Substitutions in a nanobody directed against a Methanobacterium SMI1/KNR4 family protein

The target was an SMI1/KNR4 family protein from Methanobacterium.

Target sequence: MKESYPDQFMVSYENKKKSYLFNLKWEDTHLVLKELSDDQPDMQENITPTASEWLDFWHRMDEIGIWDWYGEYIMTCSDACMEGDEWEIHILYGDVRIESYGANSYPSTFREFVKSLEELTGVVIEFIQED

Starting nanobody, numbered sequentially along the chain: QVKLEESGGGLVQAGRSLRLSCAASEHFSRFAAIGWFRQAPGKERESVAVIDLSEGTTSYADSVKGRFTISRDNAKKTLYLQMNSLKPEDTAVYYCAAATVKNRDEWSWGQGTQVTVSS

Folding the sequences together gives this model.
Amino acid sequence: MKESYPDQFMVSYENKKKSYLFNLKWEDTHLVLKELSDDQPDMQENITPTASEWLDFWHRMDEIGIWDWYGEYIMTCSDACMEGDEWEIHILYGDVRIESYGANSYPSTFREFVKSLEELTGVVIEFIQED
Amino acid sequence: QVKLEESGGGLVQAGRSLRLSCAASEHFSRFAAIGWFRQAPGKERESVAVIDLSEGTTSYADSVKGRFTISRDNAKKTLYLQMNSLKPEDTAVYYCAAATVKNRDEWSWGQGTQVTVSS
Repeated sequence: MKESYPDQFMVSYENKKKSYLFNLKWEDTHLVLKELSDDQPDMQENITPTASEWLDFWHRMDEIGIWDWYGEYIMTCSDACMEGDEWEIHILYGDVRIESYGANSYPSTFREFVKSLEELTGVVIEFIQED
Repeated sequence: QVKLEESGGGLVQAGRSLRLSCAASEHFSRFAAIGWFRQAPGKERESVAVIDLSEGTTSYADSVKGRFTISRDNAKKTLYLQMNSLKPEDTAVYYCAAATVKNRDEWSWGQGTQVTVSS
């Protein structure tokens, strides 16, 4: 029987301009989701995706090429970047691993990754960029 | 199950304003979309104003643009419809409806609140 659960799973996203934080972490048998912002109460929920939902997620991770992302995506810039976003990913699943961090810079498939997290969790993540 | 409960309907003279409220049982981040719909007697239900939370966009029916404003209070889990410059043709039962991220094709509906606009 193929295991569907990760060995390690942590995703963090922060948008400092909007005072928004999203954190998702595997805690032994479930994901702990935390969502914080200035204009709403804190949300913390335990989420237990089904085995099928996990397997769909891993298939999508293979499709987006997450395992080949660089370890860092940093845009070096002036004070404007101080109000941007930061993200961090630590995933270990069987024999594949990714540890990646970014500030105001992203792999080309980052949006697809965020949408995959929304499908996995059932929670909309505020990553939609404004014009 | 998502539960939605509308309030604020009533009888109002044309040209006046009403504000509808919809209390949701879930945090708004669970919804892919949420909005207001209405059904007049003998007519099909139509969308009035909808927030697409996944895309961050808002849409209005042409007949209400400039007069109606949808808004939300995340802390109170409450959706609003501000209805200004009401017309007799706005008379309908108004429904709050939402679709969750995992069930985008299956909307949950409130019981509705009657709005009647007299001339």

All structures and binding outcomes described here were predicted by computation, and none was measured.

1. Owing to S29T in CDR1 and K102G in CDR3, the complex was predicted to weaken greatly. In the starting nanobody, S29 hydrogen-bonded to target E35 and paired its backbone with that of V124. Binder K102 formed a salt bridge with target E53, hydrogen-bonded to the L120 backbone and lay against G122. The mutant could not be placed reliably on the target. Glycine cannot supply lysine's charge or reach, but the branched threonine may also have contributed.

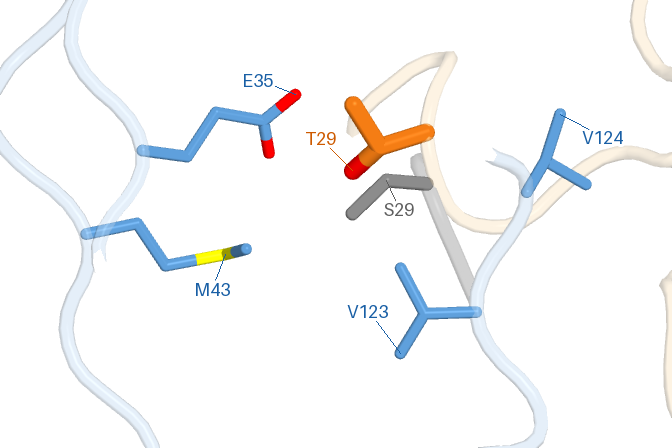
S29T near target E35, M43 and V124, with the old side chain in gray, the new one in orange and target residues in blue. Only one of the repeated predictions is pictured each time, with dashes for its possible hydrogen bonds; the description keeps to bonds found in a majority of the models.

2. With F28M in CDR1 and G56H in CDR2, predicted affinity improved over the parent sequence. F28 had made no lasting contact, and M28 only grazed target Q40. Whereas G56 had merely brushed target I128, H56 packed against it and hydrogen-bonded to the F127 backbone. A ring with polar nitrogens can do both jobs, making histidine the likelier source of the gain, although it was not tested alone. This mutant became the parent sequence.

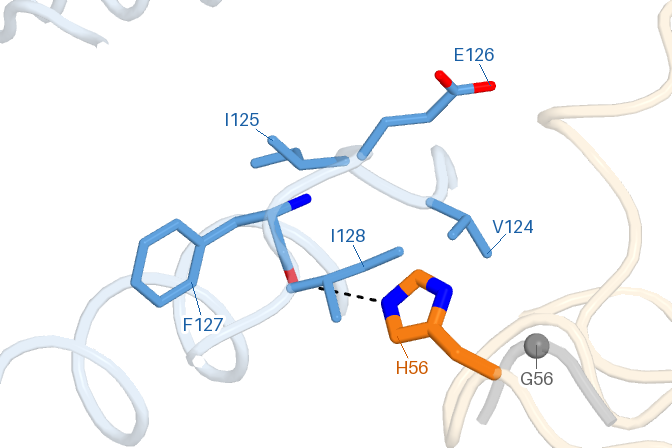
G56H beside target residues V124 to I128.

3. The mutant carrying S29R was predicted to match the parent sequence in binding. Arginine kept the backbone pairing with target V124, turned the hydrogen bond to E35 into a salt bridge, and lay along E35, Q40 and V123. Binder V101 also reached target E118, but binder H27 lost its packing on Q40 and its hydrogen bond to the P41 backbone. Gains and losses may have cancelled, and serine was retained.

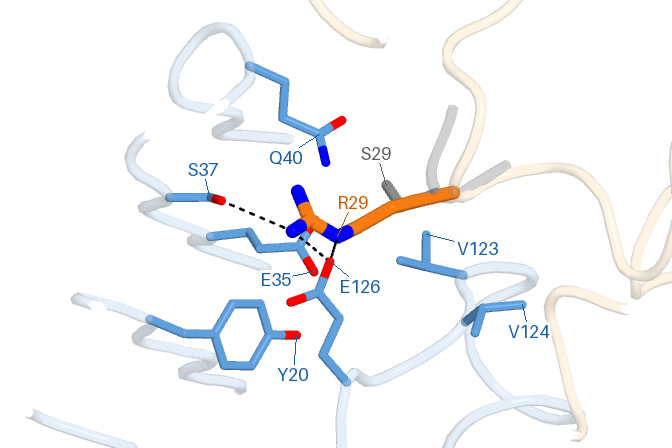
S29R among target E35, S37, Q40, V123 and V124.

4. Owing to A33V in CDR1 and H56G, the modelled complex weakened. Neither alanine nor valine at binder position 33 engaged the target consistently, while glycine at 56 gave up the contacts with target F127 and I128. Since M28 was still present, the result supported a role for histidine, though an indirect effect of valine on the loop remained possible.

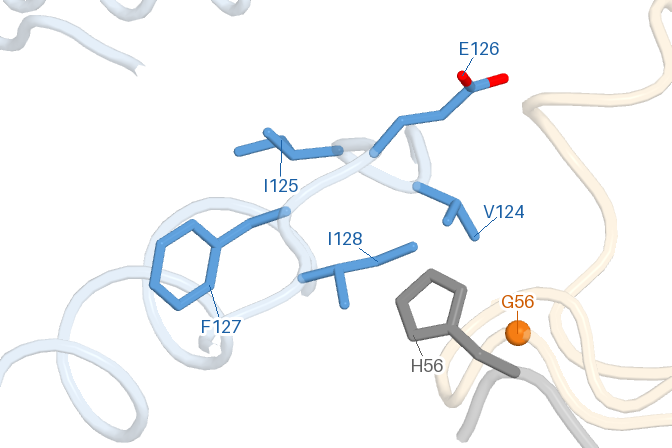
H56G beside target E126, F127 and I128.

5. For S29D, predicted affinity fell below that of the parent sequence. Aspartate preserved the backbone pairing with target V124 and touched V123, but placed a negative charge beside E35. Binder H27 again lost contacts with target Q40 and P41. Because S29R had shed the same contacts without a net penalty, repulsion from E35 was a plausible explanation for the difference.

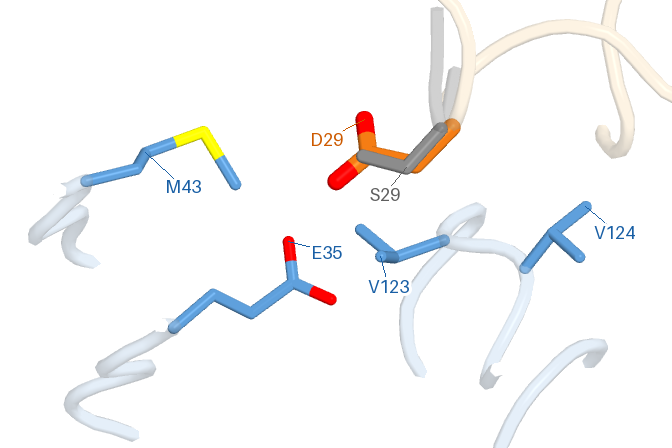
S29D near target E35, M43, V123 and V124.

6. The mutant carrying S29F and R30W, both in CDR1, was predicted to bind less well than the parent sequence. F29 packed against target M43 and V123 but could not hydrogen-bond to E35. Binder R30 had formed a salt bridge with E45, on a target strand, and rested on V123; tryptophan covered E45, I47, G122 and V123 without that charge pairing. Binder H27 lost its hold on target P41, while contacts appeared elsewhere, including a salt bridge from binder R72 to target E126. Broader packing apparently did not repay the lost polar interactions.

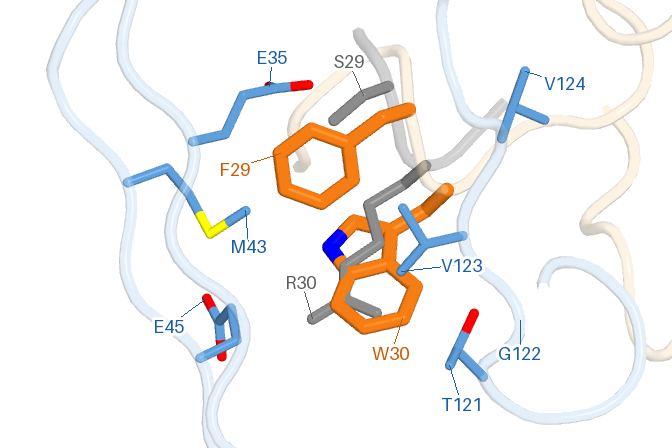
S29F and R30W near target E35, M43, E45 and V123.

7. Owing to R30H and the CDR3 substitution V101L, the computed complex weakened sharply. H30 still hydrogen-bonded to target E45, but lacked the salt bridge and the packing on V123. Leucine extended the contact of position 101 from target G122 to E118, V123 and V124. The shorter, largely neutral histidine was probably a poor replacement for arginine, although crowding by leucine could not be excluded.

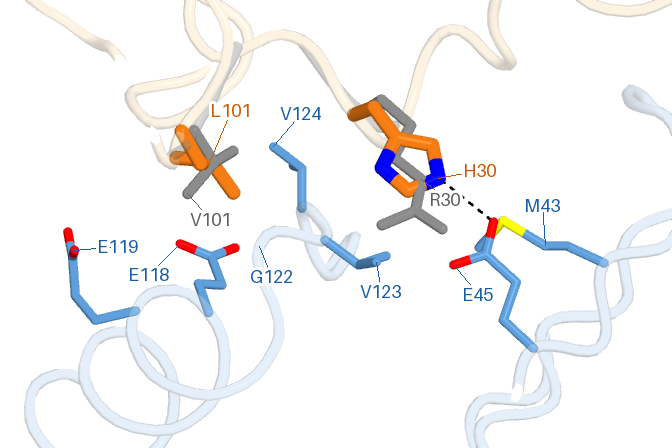
R30H and V101L near target E45, E118, G122, V123 and V124.

8. With R30T and H56V, predicted affinity dropped far below that of the parent sequence. No dependable binding arrangement emerged. Threonine had no charge to offer target E45, and the valine side chain could not hydrogen-bond to the F127 backbone. The substitutions thus removed polar anchors in separate loops, and their effects could not be told apart.

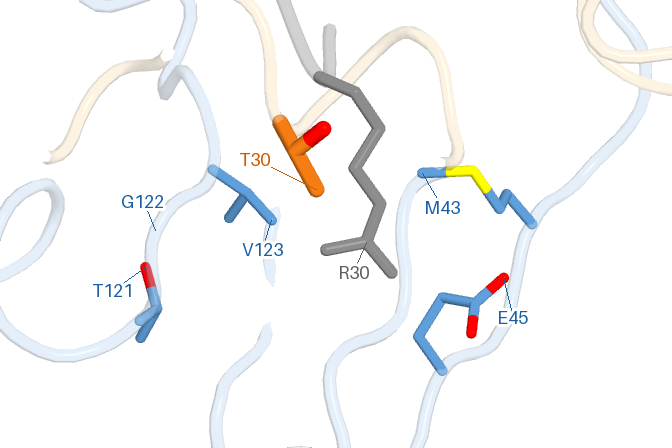
R30T near target M43, E45, G122 and V123.

9. The mutant carrying R30I and the CDR3 substitution R104V was predicted to bind far less well than the parent sequence. I30 only skimmed target G122 and V123, and V104 made no persistent contact where arginine had paired with E119 on a target helix. Binder H27 lost packing and S54 lost its hydrogen bond to target K115, while binder N74, A75 and V101 gained contacts. Removing the salt bridges to E45 and E119 together probably outweighed those gains.

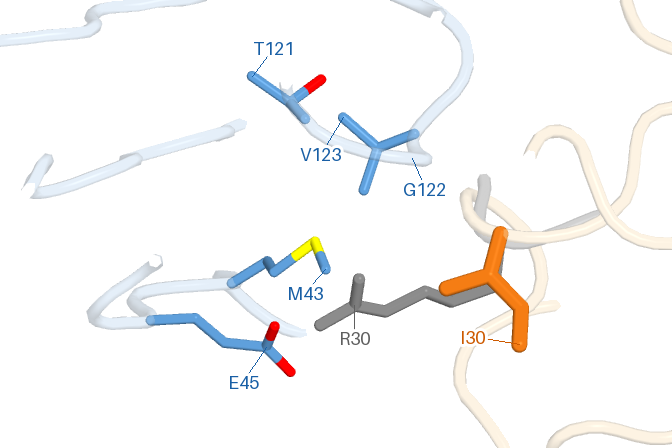
R30I near target E45, T121, G122 and V123.

10. With S29A, the complex was predicted to remain about as stable as before. Alanine lost the hydrogen bond to target E35 but kept the backbone pairing with V124, and binder E55 gained a salt bridge to target R111. The serine hydroxyl therefore seemed dispensable, or at least readily compensated. The parent sequence was unchanged.

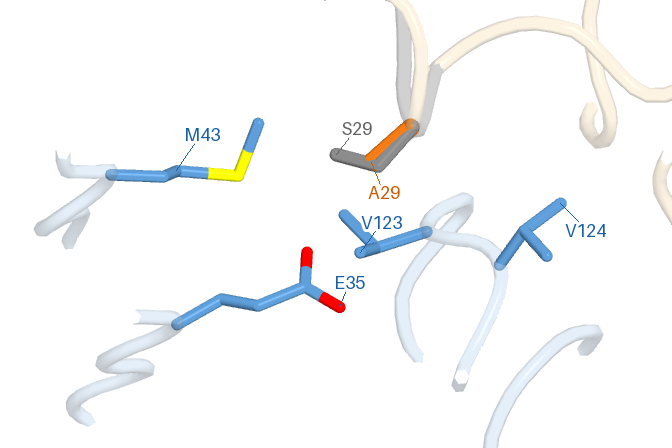
S29A near target E35, V123 and V124.

11. For H27F in CDR1 with R104P, predicted affinity was greatly diminished relative to the parent sequence. H27 had packed against target Q40, P41 and M43 and hydrogen-bonded to the P41 backbone, whereas phenylalanine kept only M43. Proline abolished the salt bridge to target E119 and may have constrained CDR3. Binder S29 also lost its bond to target E35. Either substitution could have accounted for much of the decline.

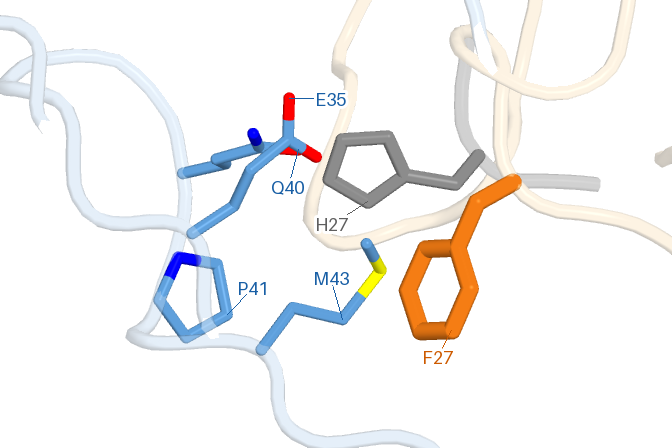
H27F near target E35, Q40, P41 and M43.

12. The mutant carrying S54Q in CDR2 was predicted to outperform the parent sequence in binding. Serine had hydrogen-bonded through its backbone to target K115; glutamine instead bonded to E118, a turn further along the same helix. Its longer, amide-tipped side chain may have reached that carboxylate comfortably, although the exchange of hydrogen bonds did not fully explain the gain. This mutant became the parent sequence.

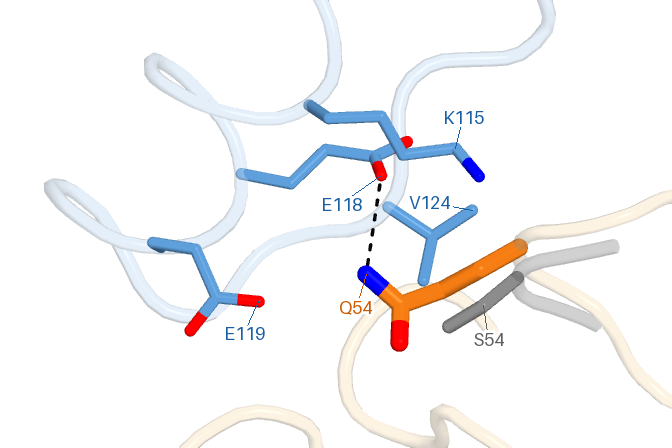
S54Q near target K115, E118 and E119.

13. Owing to S29K and A32L in CDR1, the modelled complex weakened severely. The mutant had no convincing placement on the target. Since arginine had been tolerated at binder position 29, positive charge alone was an unlikely cause. A32 had lightly touched target V124, so leucine may have crowded the neighboring backbone pairing, but its effect was not separated from that of lysine.

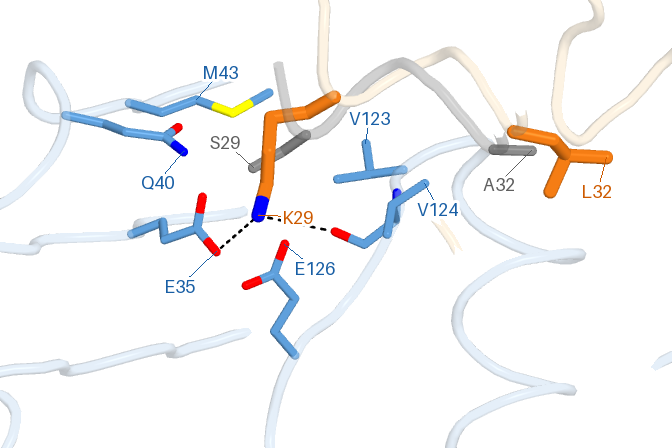
S29K and A32L near target E35, Q40, V123 and V124.

14. With H27W and S29R, predicted affinity rose above that of the parent sequence. W27 packed against target Q40 and P41, giving up histidine's contact with M43 and its hydrogen bond to P41. R29 took over both, formed a salt bridge with E35, packed along E35, Q40 and V123, and bonded through its backbone to Q40 and V124. Binder M28 gained a backbone hydrogen bond to target Q40, and framework N74 engaged target D39. S29R alone had been neutral in an earlier parent sequence, so tryptophan may have complemented arginine better than histidine did. Both substitutions were carried forward.

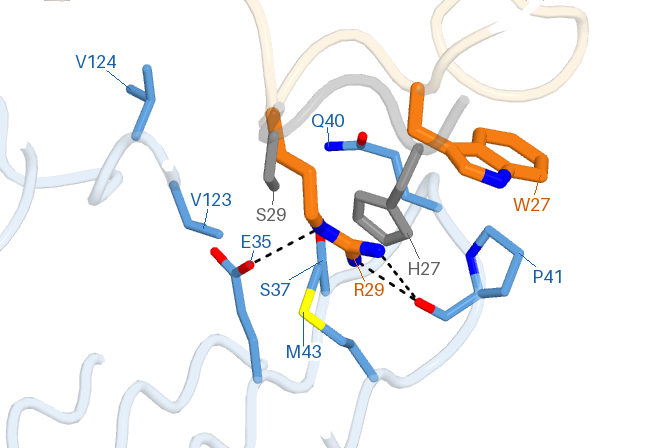
H27W and S29R among target E35, Q40, P41, M43 and V124.

15. The mutant carrying R29S and K102R was predicted to fall far short of the parent sequence in binding. Serine kept only the backbone pairing with target V124. Binder W27 shifted from Q40 toward M43, and binder M28 lost its bond to Q40. R102 preserved the salt bridge to target E53 and the contacts with L120 and G122, exchanging a hydrogen bond to the E119 backbone for one to T121. The heavier losses in CDR1 suggested that R29 mattered alongside W27, though K102R may have shared responsibility.

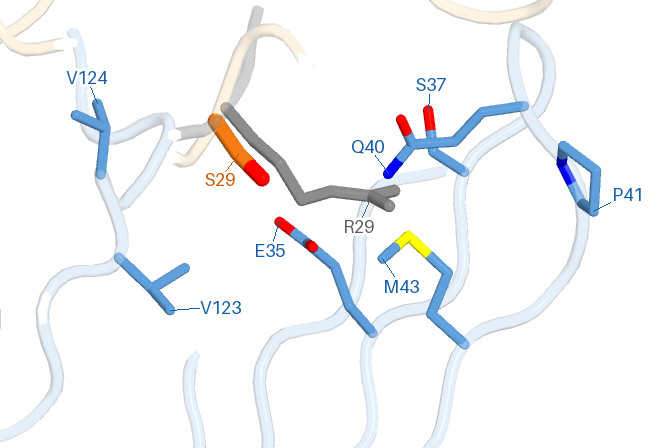
R29S among target E35, Q40, P41, M43 and V124.

16. Owing to W27H and H56R, the complex was predicted to weaken. H27 touched only target P41, and binder M28 again lost its bond to Q40. R56 kept the contacts with target F127 and I128, adding a hydrogen bond to the I125 backbone and packing on E126. These additions did not rescue the mutant, perhaps because the hold on Q40 mattered more or because the flexible arginine was costly to immobilize. The parent sequence was retained.

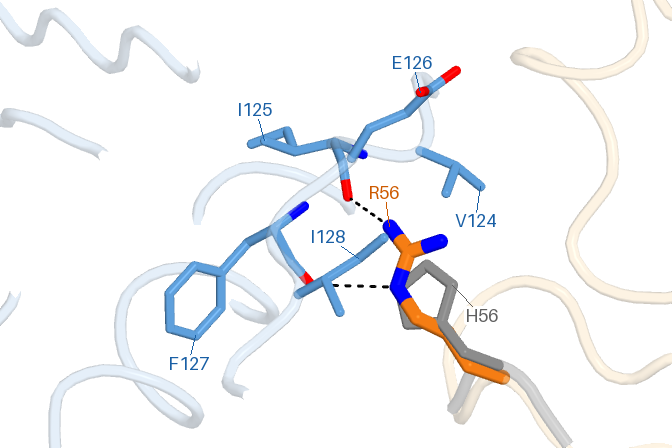
H56R beside target I125, E126, F127 and I128.

The best design was the mutant from trial 14, which carried H27W, F28M, S29R, S54Q and G56H. Its interface was modelled with confidence, and it was predicted to bind far better than the starting nanobody.

Final sequence: QVKLEESGGGLVQAGRSLRLSCAASEWMRRFAAIGWFRQAPGKERESVAVIDLQEHTTSYADSVKGRFTISRDNAKKTLYLQMNSLKPEDTAVYYCAAATVKNRDEWSWGQGTQVTVSS

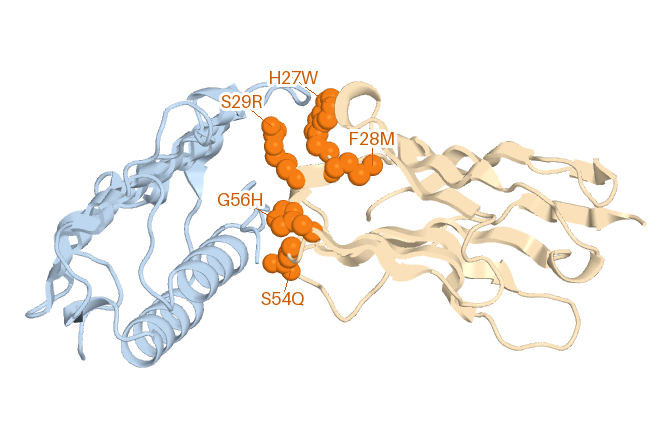
The final complex, with the target in pale blue, the binder in pale orange and the side chains that differ from the start as orange spheres.

The predictions favored a binder that paired its backbone at position 29 with target V124 and met the surrounding glutamates with long, positive side chains: R29 for E35, R30 for E45, K102 for E53 and R104 for E119. Arginine at 29 was advantageous in the company of tryptophan at 27, which lay against the target's Q40–P41 loop. In CDR2, they favored glutamine at 54 to hydrogen-bond with target E118, and histidine at 56 to meet the F127 backbone and pack against I128.

The predictions disfavored a negative charge at binder position 29. They also disfavored mutants that replaced R30, K102 or R104, or enlarged A32, although those substitutions were only tested in pairs. Added packing did not compensate in any mutant that had given up the salt bridge to target E45.